# Nanobody design review: a bacterial DUF5615 domain-containing protein

The target was a bacterial DUF5615 domain-containing protein, and the binder a 126-residue nanobody, numbered sequentially rather than by an antibody scheme. Binding was never measured: every structure and outcome here is a computed prediction.

Target sequence: MRILLDEDIPIRFRLHFQKEVNVETVEYRGWKGLKNGALLYAAQEHFDVLVTMDNNIPDQQPLQRFKLSVVILRAPSKRLEDLLKLMPELESILSGLQVGQAVRIYPPE

Starting design: QVQLQESGGGLVQAGGSLRLSCAASGSTISSYNMGWYRQAPGKEREFVAGIDVEGSITYADSVKGRFTISRDNAKNTVYLQMNSLKPEDTAVYYCAVLRTFFLNPRYPTLQSFLYWGQGTQVTVSS

This is the structural model for those sequences.
């Protein structure tokens, strides 16, 4: 499983994955600043999943045309501690994602 | 924590309409993603419709244009308006609380739910 973290995800979020997965950032790939369509087009050849906070991607892009899935983290803020609350559910769904899916993950109660 | 009670099922002729209700207690539904699922005899439970906390709505392809999901936060209730009913809509309909919300219409048949209702029977005669 190859995971790309969008530029709106704190870089340190990468360090908190418990499962054996390959995680890279948009910044490490040199793709910072790419528009969503260009990002998805470039990422689909190297990654299986894009993790982002950009809630607009499913409305803007015909995800069925791309060879990856998009996970949208619906945290109350961009702070690492708020995003880490979503990590257990993120890791629980990774194995069940199908190509071209979009899913929103919400904080626990 | 959350208890769900479906109502509004019954026997109806093909082409008719029913409105299902899912009353919640123990917590407010405005904080949850809500969904309707159904199970016909001898078949797997299948997704029908869902509404997330942000108001995004997803329908199964088999019910698009005929069914409408809605939420009344003041009454702590989720509705499923079912129009143009067909015999193949015959099933027990369940209300559920969802932790994740899939925006595409392709839902897996097996997924983890936080809470389920007891179900309400809908029977559509030909």
């Amino acid at each position: 499983m190859r995971i790309l973290l969008d530029e709106d995800i704190p870089i340190r979020f990468r360090l908190h994955f418990q499962k054996e997965v390959n995680v890279e950032t948009v910044e490490y790939r040199g793709w910072k600043g790419l528009k969503n369509g260009a990002l998805l087009y470039a990422a689909q050849e190297h990654f299986d999943v894009l993790v982002t906070m950009d809630n607009n991607i499913p409305d803007q892009q015909p995800l069925q045309r791309f060879k990856l899935s998009v996970v949208i983290l619906r945290a109350p803020s961009k702070r690492l501690e708020d995003l880490l609350k979503l990590m257990p559910e993120l890791e629980s769904i990774l194995s069940g994602l199908q190509v071209g899916q979009a899913v929103r993950i919400y904080p626990p109660e | 924590q959350v208890q769900l009670q479906e109502s509004g099922g019954g026997l109806v002729q093909a082409g008719g309409s029913l409105r299902l209700s899912c009353a919640a207690s123990g917590s407010t539904i405005s904080s949850y993603n809500m969904g309707w699922y159904r199970q016909a005899p001898g078949k797997e439970r299948e997704f029908v419709a869902g509404i997330d906390v942000e108001g995004s709505i997803t329908y199964a392809d088999s019910v698009k244009g005929r069914f409408t999901i809605s939420r009344d936060n003041a009454k702590n209730t989720v509705y499923l308006q079912m129009n143009s009913l067909k015999p193949e809509d015959t099933a027990v309909y369940y209300c559920a609380v969802l932790r994740t919300f899939f925006l595409n219409p392709r839902y897996p048949t097996l997924q983890s739910f936080l809470y389920w209702g007891q179900g309400t029977q809908v029977t559509v005669s030909s």

The starting design laid CDR3 along a target strand, with binder Phe101 and Leu103 making backbone hydrogen bonds to target Arg104 and Ala102. In CDR2, Asp52 and Glu54 formed salt bridges with target Arg104 and Arg74, respectively. Binder Asn33 and Val53 rested against target Tyr106.

Each trial was compared with the incumbent, the best design up to that point. All swaps were in the binder, and target residues are marked as such.

## The CDR3 strand and the surroundings of target Tyr106

Trial 1 was Thr100Leu + Phe102Trp + Leu103Phe. Thr100 had touched target Glu89, Phe102 target Gln101 and Val103, and Leu103 target Pro58, Ala102 and Arg104. The variant ranked far worse and could not be placed reliably. Three larger side chains may have overcrowded the paired strands.

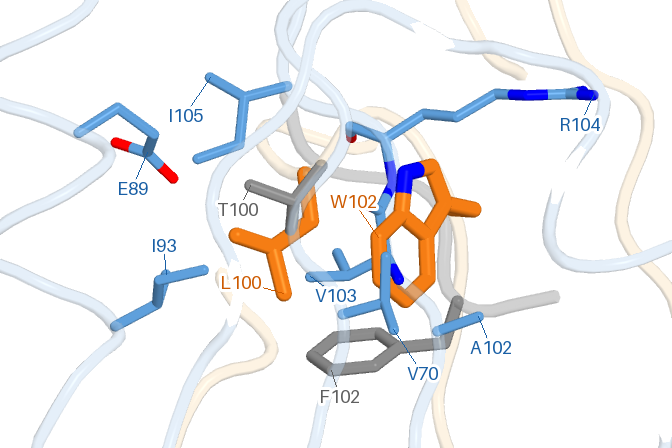
Phe102Trp and Thr100Leu overlaid on the earlier pose near target Glu89, Ile93 and Val103, with old side chains gray, new ones orange and target residues blue. Only one of the repeated predictions is pictured each time, with dashes for its possible hydrogen bonds; the text goes by what most predictions agree on, which may be fewer bonds.

Trial 2 made the single swap Asn33Pro, at a CDR1 residue lying against target Tyr106. It was expected to be a much stronger binder and became the incumbent. Proline kept that contact, while binder Tyr32 gained one with the same tyrosine and Arg99 reached target Pro107. Proline's rigid, nonpolar ring probably suited the aromatic surface and steadied the loop.

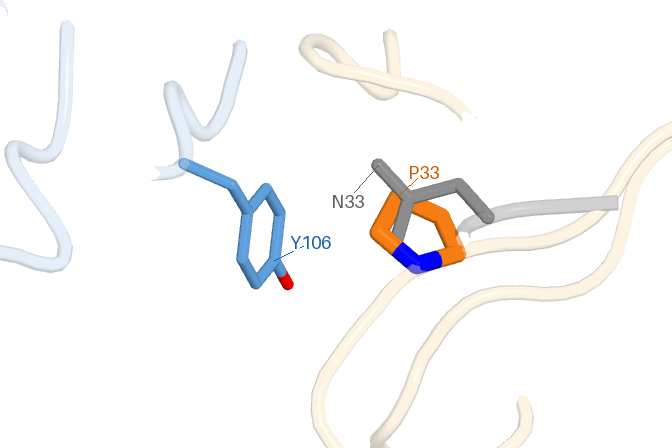
Asn33Pro beside target Tyr106.

Trial 3 combined Val53Pro + Thr58Val + Tyr107Gly. Val53 had leaned on target Tyr106 and Tyr107 on target Gln98, while Thr58 had no lasting contact. The design ranked better, and all three swaps were carried forward. Pro53 stayed against target Tyr106, but neither Val58 nor Gly107 held on to the target. Binder Tyr32 gained a hydrogen bond to the backbone of target Glu109, and Arg99 lost its packing against target Pro107. A second proline beside the tyrosine may have helped, though no swap was tested alone.

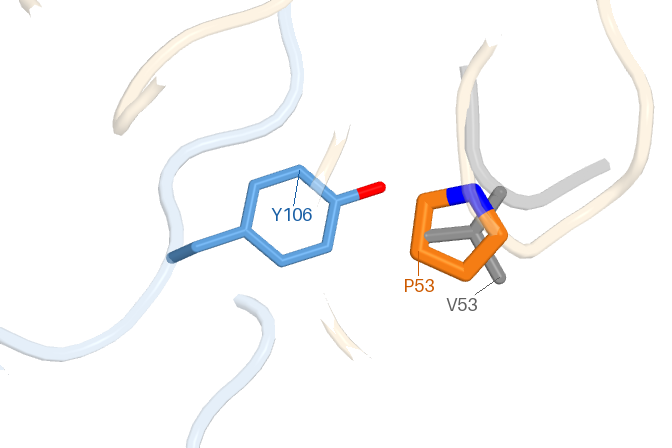
Val53Pro next to target Tyr106.

Trial 4 tried Tyr32Phe + Pro33Ile + Arg99Tyr. All three original residues engaged target Tyr106. Tyr32 also hydrogen-bonded to the backbone of target Pro107 and Glu109, and Arg99 lay against target Glu89 and Pro108. These swaps were expected to hurt badly, and no dependable pose emerged. Losing a hydroxyl, a backbone constraint and a positive charge together plausibly disrupted this whole patch.

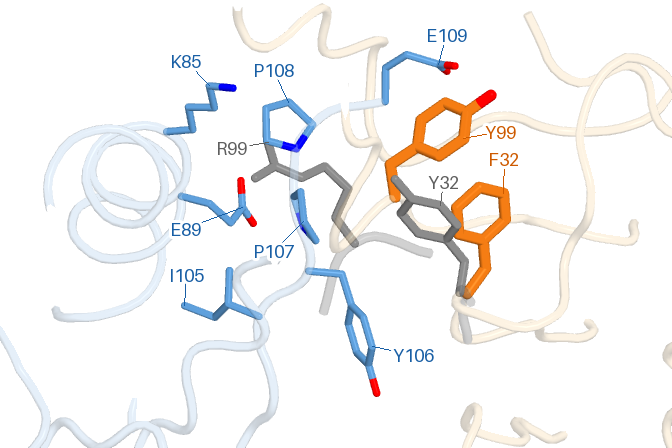
Arg99Tyr and Tyr32Phe overlaid on the earlier pose, with target Glu89 and Tyr106 through Glu109.

## CDR3 along the target's C-terminal strand and tail

Trial 5 introduced Ser31Lys + Phe101Leu + Arg106Tyr. Ser31 had grazed target Tyr106, Phe101 had paired with the backbone of target Arg104, and Arg106 had brushed target Gln98, Val99 and Gln101. The result ranked far worse. Lys31 and Leu101 kept their predecessors' contacts, and the new tyrosine settled on target Gln98. Binder Thr100 reached target Ile105, while Tyr32 lost its hydrogen bond to target Pro107. Such modest shifts did not explain so large a drop.

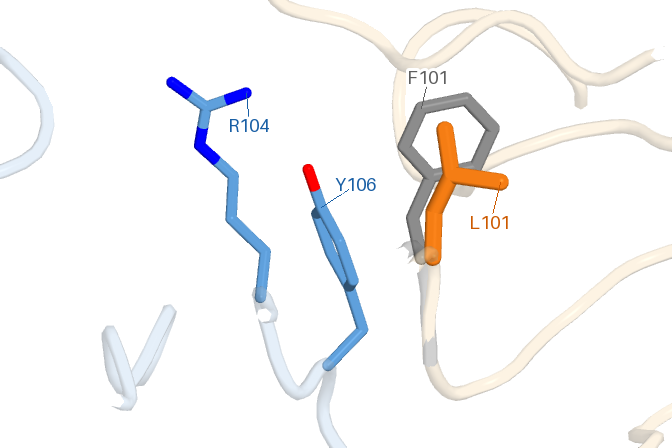
Phe101Leu with target Arg104 and Tyr106.

Trial 6 was Ser27Ala + Arg99Asn + Leu103Pro. Ser27 had no persistent contact, Arg99 spanned target Glu89, Tyr106 and Pro108, and Leu103 paired with target Ala102. A weaker binder was expected. Asn99 kept the backbone bond to target Tyr106 but no longer reached target Glu89 or Pro108. Pro103 lost both the bond to target Ala102 and the contact with target Arg104. Proline has no backbone NH to donate, which likely weakened the strand pairing.

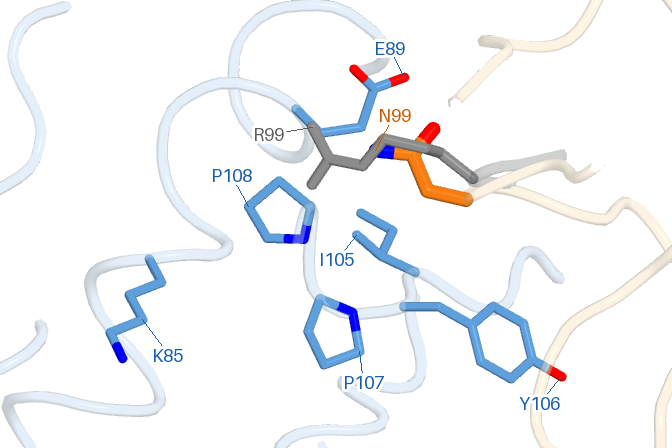
Arg99Asn among target Glu89, Tyr106, Pro107 and Pro108.

Trial 7 isolated Phe101Leu, at a residue whose only steady target contact was its backbone bond to target Arg104. It ranked worse. That bond survived, and binder Arg99, Thr100 and Tyr115 even gained contacts, although Tyr32 lost its hydrogen bond to target Glu109. The phenyl ring may have supported the neighboring binder loops in a way leucine could not.

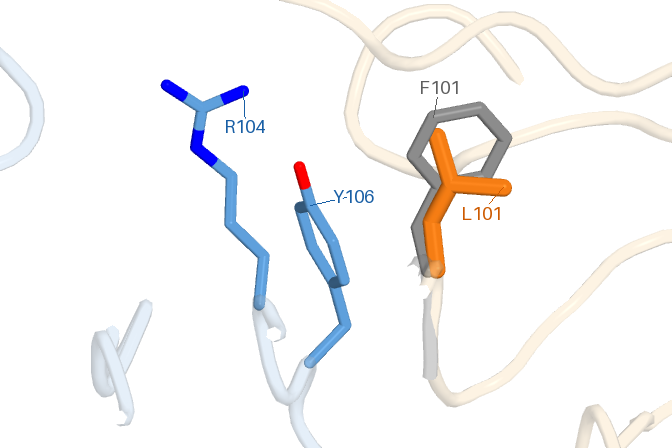
Phe101Leu near target Arg104 and Tyr106.

Trial 8 changed a residue resting on target Pro108, with Leu114Phe. The ranking was essentially unchanged, so the incumbent stayed. Phe114 covered target Pro107 as well as Pro108, but binder Arg99 lost its contact with target Pro108, and Arg99 and Tyr32 each gave up a hydrogen bond. The larger ring seemed to trade contacts with its neighbors.

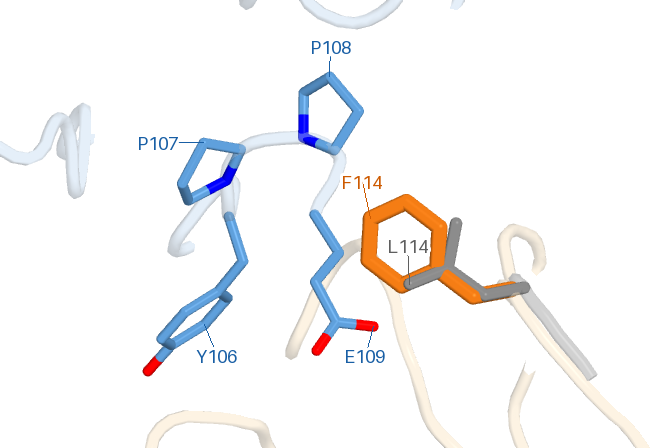
Leu114Phe beside target Pro107 and Pro108.

## Where CDR1 and CDR3 meet the target

Trial 9 brought together Pro33Asn + Met34Val + Phe101Tyr. Pro33 had sat against target Tyr106 and Phe101 had paired with target Arg104, while Met34 had no stable contact. The variant ranked far worse, and its placement was uncertain. It undid the swap from trial 2, a likely contributor, though the other two changes may have added to the loss.

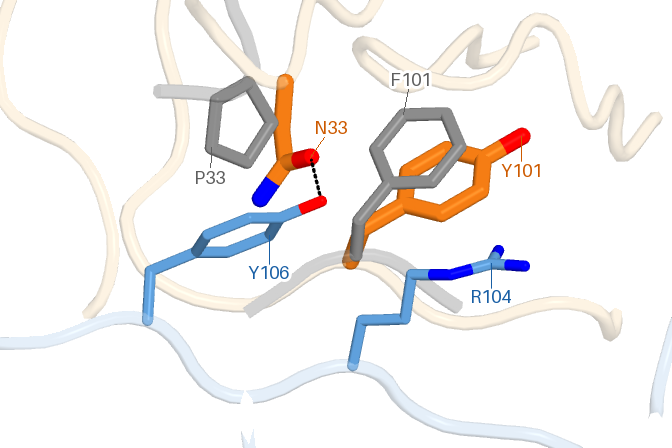
Phe101Tyr and Pro33Asn with target Arg104 and Tyr106.

Trial 10 tested Arg99Asn + Phe101Tyr + Asn104Ser. Arg99 had reached target Glu89 and Pro108, Phe101 had paired with target Arg104, and Asn104 had hydrogen-bonded to the backbone of target Gly100 and Ala102. The set was expected to hurt. Tyr101 kept its backbone bond, but Asn99 again fell short of target Glu89 and Pro108, and Ser104 merely grazed target Gln101. Shorter side chains apparently loosened both ends of the paired segment.

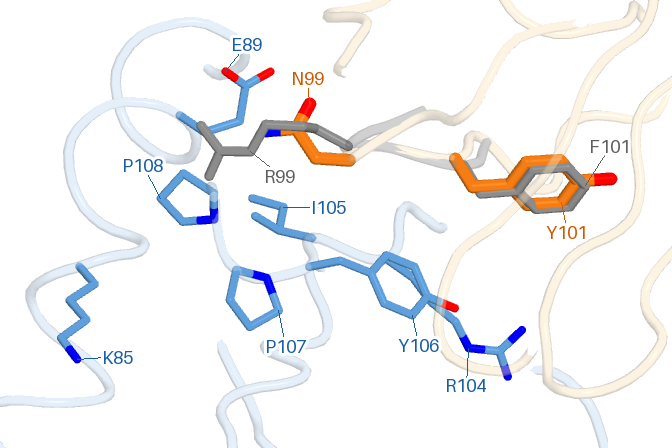
Arg99Asn and Phe101Tyr with target Glu89, Arg104, Tyr106 and Pro108.

Trial 11 made Tyr32Thr + Phe102Leu + Arg106Pro. Tyr32 had engaged target Tyr106, Pro107 and Glu109, Phe102 had covered target Gln101 and Val103, and Arg106 had skimmed the loop around target Val99. A much weaker binder was expected. Thr32 made no steady contact, and Leu102 and Pro106 touched only target Gln101. Binder Glu54 and Arg99 each lost a hydrogen bond to target Tyr106. Removing two aromatic rings probably left too little surface buried.

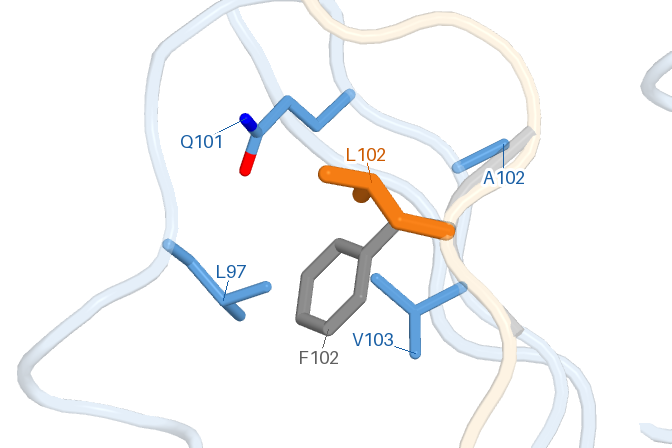
Phe102Leu near target Gln101, Ala102 and Val103.

Trial 12 applied Ser31Arg + Tyr32Trp + Met34Ile to CDR1. Ser31 had only brushed target Tyr106, and Met34 had no steady contact. Tyr32 had lain on that tyrosine while hydrogen-bonding to target Pro107 and Glu109. This design ranked better and took over as the incumbent. Trp32 kept the contacts with target Tyr106 and Pro107 and now lay against target Glu109 instead of hydrogen-bonding to it. Binder Arg99 regained its packing on target Pro107. With little change at Arg31 or Ile34, the broader indole ring was a plausible cause, but it was never isolated.

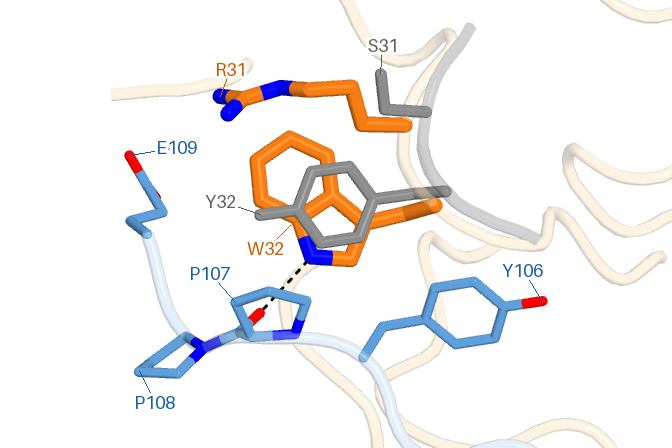
Tyr32Trp and Ser31Arg beside target Tyr106 through Glu109.

## CDR2 and the middle of CDR3

Trial 13 was Pro53Glu + Phe101His + Leu110Met, replacing residues that touched target Tyr106, Arg104 and Gly96, respectively. It ranked far worse, with no trustworthy pose. Polar side chains at two previously nonpolar positions near the center of the interface may have been costly to bury.

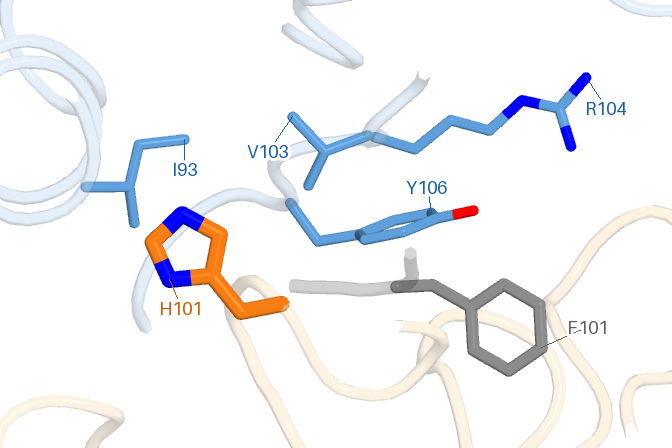
Phe101His overlaid on the earlier pose, near target Val103, Arg104 and Tyr106.

Trial 14 combined Phe101Tyr + Phe102Gly + Pro108Thr. Phe101 had paired with target Arg104 and Phe102 had covered target Gln101 and Val103, while Pro108 had no lasting contact. The swaps were expected to hurt greatly. Tyr101 stayed paired, but Gly102 and Thr108 only skimmed the target. Binder Arg99 and Thr100 gained contacts around target Lys85, Glu89 and Ile93, while CDR2 lost its salt bridge from Asp52 and its hold on target Asn55. The gap left at position 102 may have let the binder tilt.

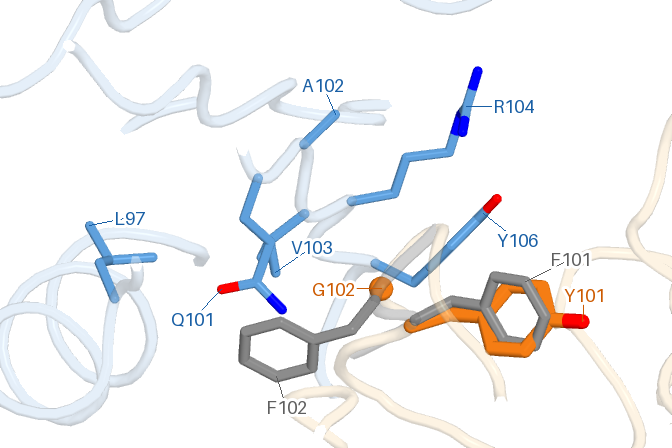
Phe101Tyr and Phe102Gly along target Gln101 through Arg104.

Trial 15 made Phe101Ala alone, at the residue paired with target Arg104. It ranked far worse. The backbone bond again persisted and binder Thr100 reached target Ile105, but Trp32 came away from target Tyr106. Together with trial 7, this suggested that Phe101 helped position CDR1, since both smaller replacements disturbed binder residue 32.

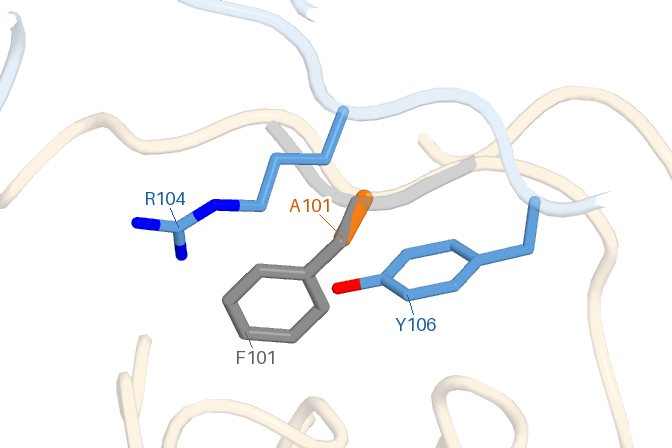
Phe101Ala with target Arg104 and Tyr106.

Trial 16 tried Trp32Arg + Glu54Asp + Thr100Asp. Trp32 had rested on target Tyr106 and Glu109, Glu54 had formed salt bridges with target Arg74 and Arg104, and Thr100 had touched target Glu89. The variant was expected to be a weaker binder. Arg32 hydrogen-bonded to the target's tail but left target Tyr106, and the shorter Asp54 kept only the bridge to target Arg74. Asp100 gained packing but put a negative charge beside target Glu89. Binder Asp52 picked up target Tyr106, while Arg99 lost several contacts. Charge repulsion and lost aromatic packing could both have contributed.

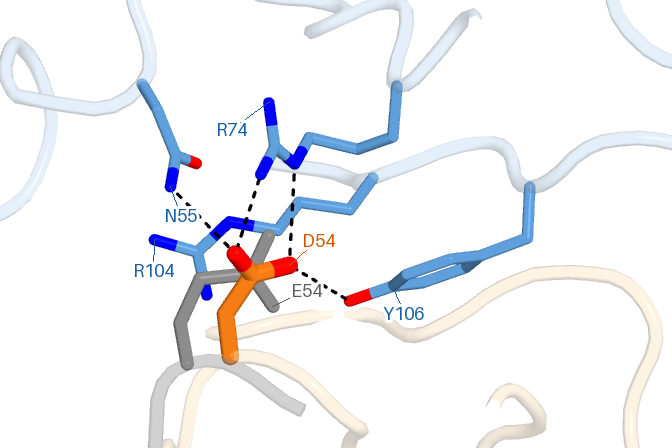
Glu54Asp among target Asn55, Arg74, Arg104 and Tyr106.

Trial 17 introduced Phe102Tyr + Leu103Lys + Leu110Phe. Phe102 had covered target Gln101 and Val103, Leu103 target Pro58, Ala102 and Arg104, and Leu110 target Gly96. The design ranked far worse. Tyr102 kept its contacts. Lys103 stayed paired and formed a salt bridge with target Asp59, but no longer lay against target Ala102 or Arg104. Phe110 lost touch with the target, and binder Trp32 came off target Tyr106 and Glu109. One new ion pair apparently could not make up for the lost packing.

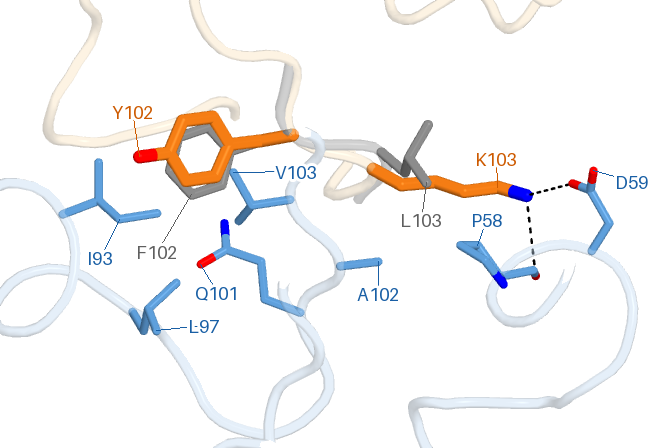
Leu103Lys and Phe102Tyr with target Pro58, Asp59, Gln101 and Val103.

## The final design and what this target wants

The best design came from trial 12 and carried Ser31Arg + Tyr32Trp + Asn33Pro + Met34Ile + Val53Pro + Thr58Val + Tyr107Gly. It ranked far better than the start, with a confidently predicted interface.

Final design: QVQLQESGGGLVQAGGSLRLSCAASGSTISRWPIGWYRQAPGKEREFVAGIDPEGSIVYADSVKGRFTISRDNAKNTVYLQMNSLKPEDTAVYYCAVLRTFFLNPRGPTLQSFLYWGQGTQVTVSS

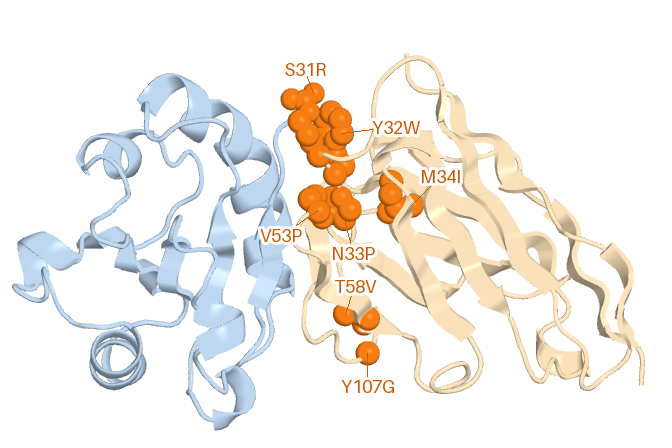
The whole final complex, with the target pale blue, the binder pale orange and side chains that differ from the start as orange spheres.

The predictions favored surrounding target Tyr106 with rings: a large aromatic at binder position 32 and prolines at 33 and 53, with the clearest evidence for Pro33. They also favored keeping CDR3 paired with the target strand, using phenylalanine at 101 and 102 and leucine at 103. Phe101 mattered in single swaps even though its steady target contact was through the backbone.

Around this core, the favored design kept acidic Asp52 and Glu54 facing the target's arginines, a long Arg99 reaching target Glu89 and Pro108, and Asn104 bonding to the target backbone. Support for these came only from contacts or combined swaps.

The predictions argued against shrinking Phe101 and, less directly, against small residues at 32 or 102, proline or lysine at 103, an acid at 100, and enlarging several strand residues at once. A new contact was not enough when it came at the cost of the packing around target Tyr106 or along the paired strand.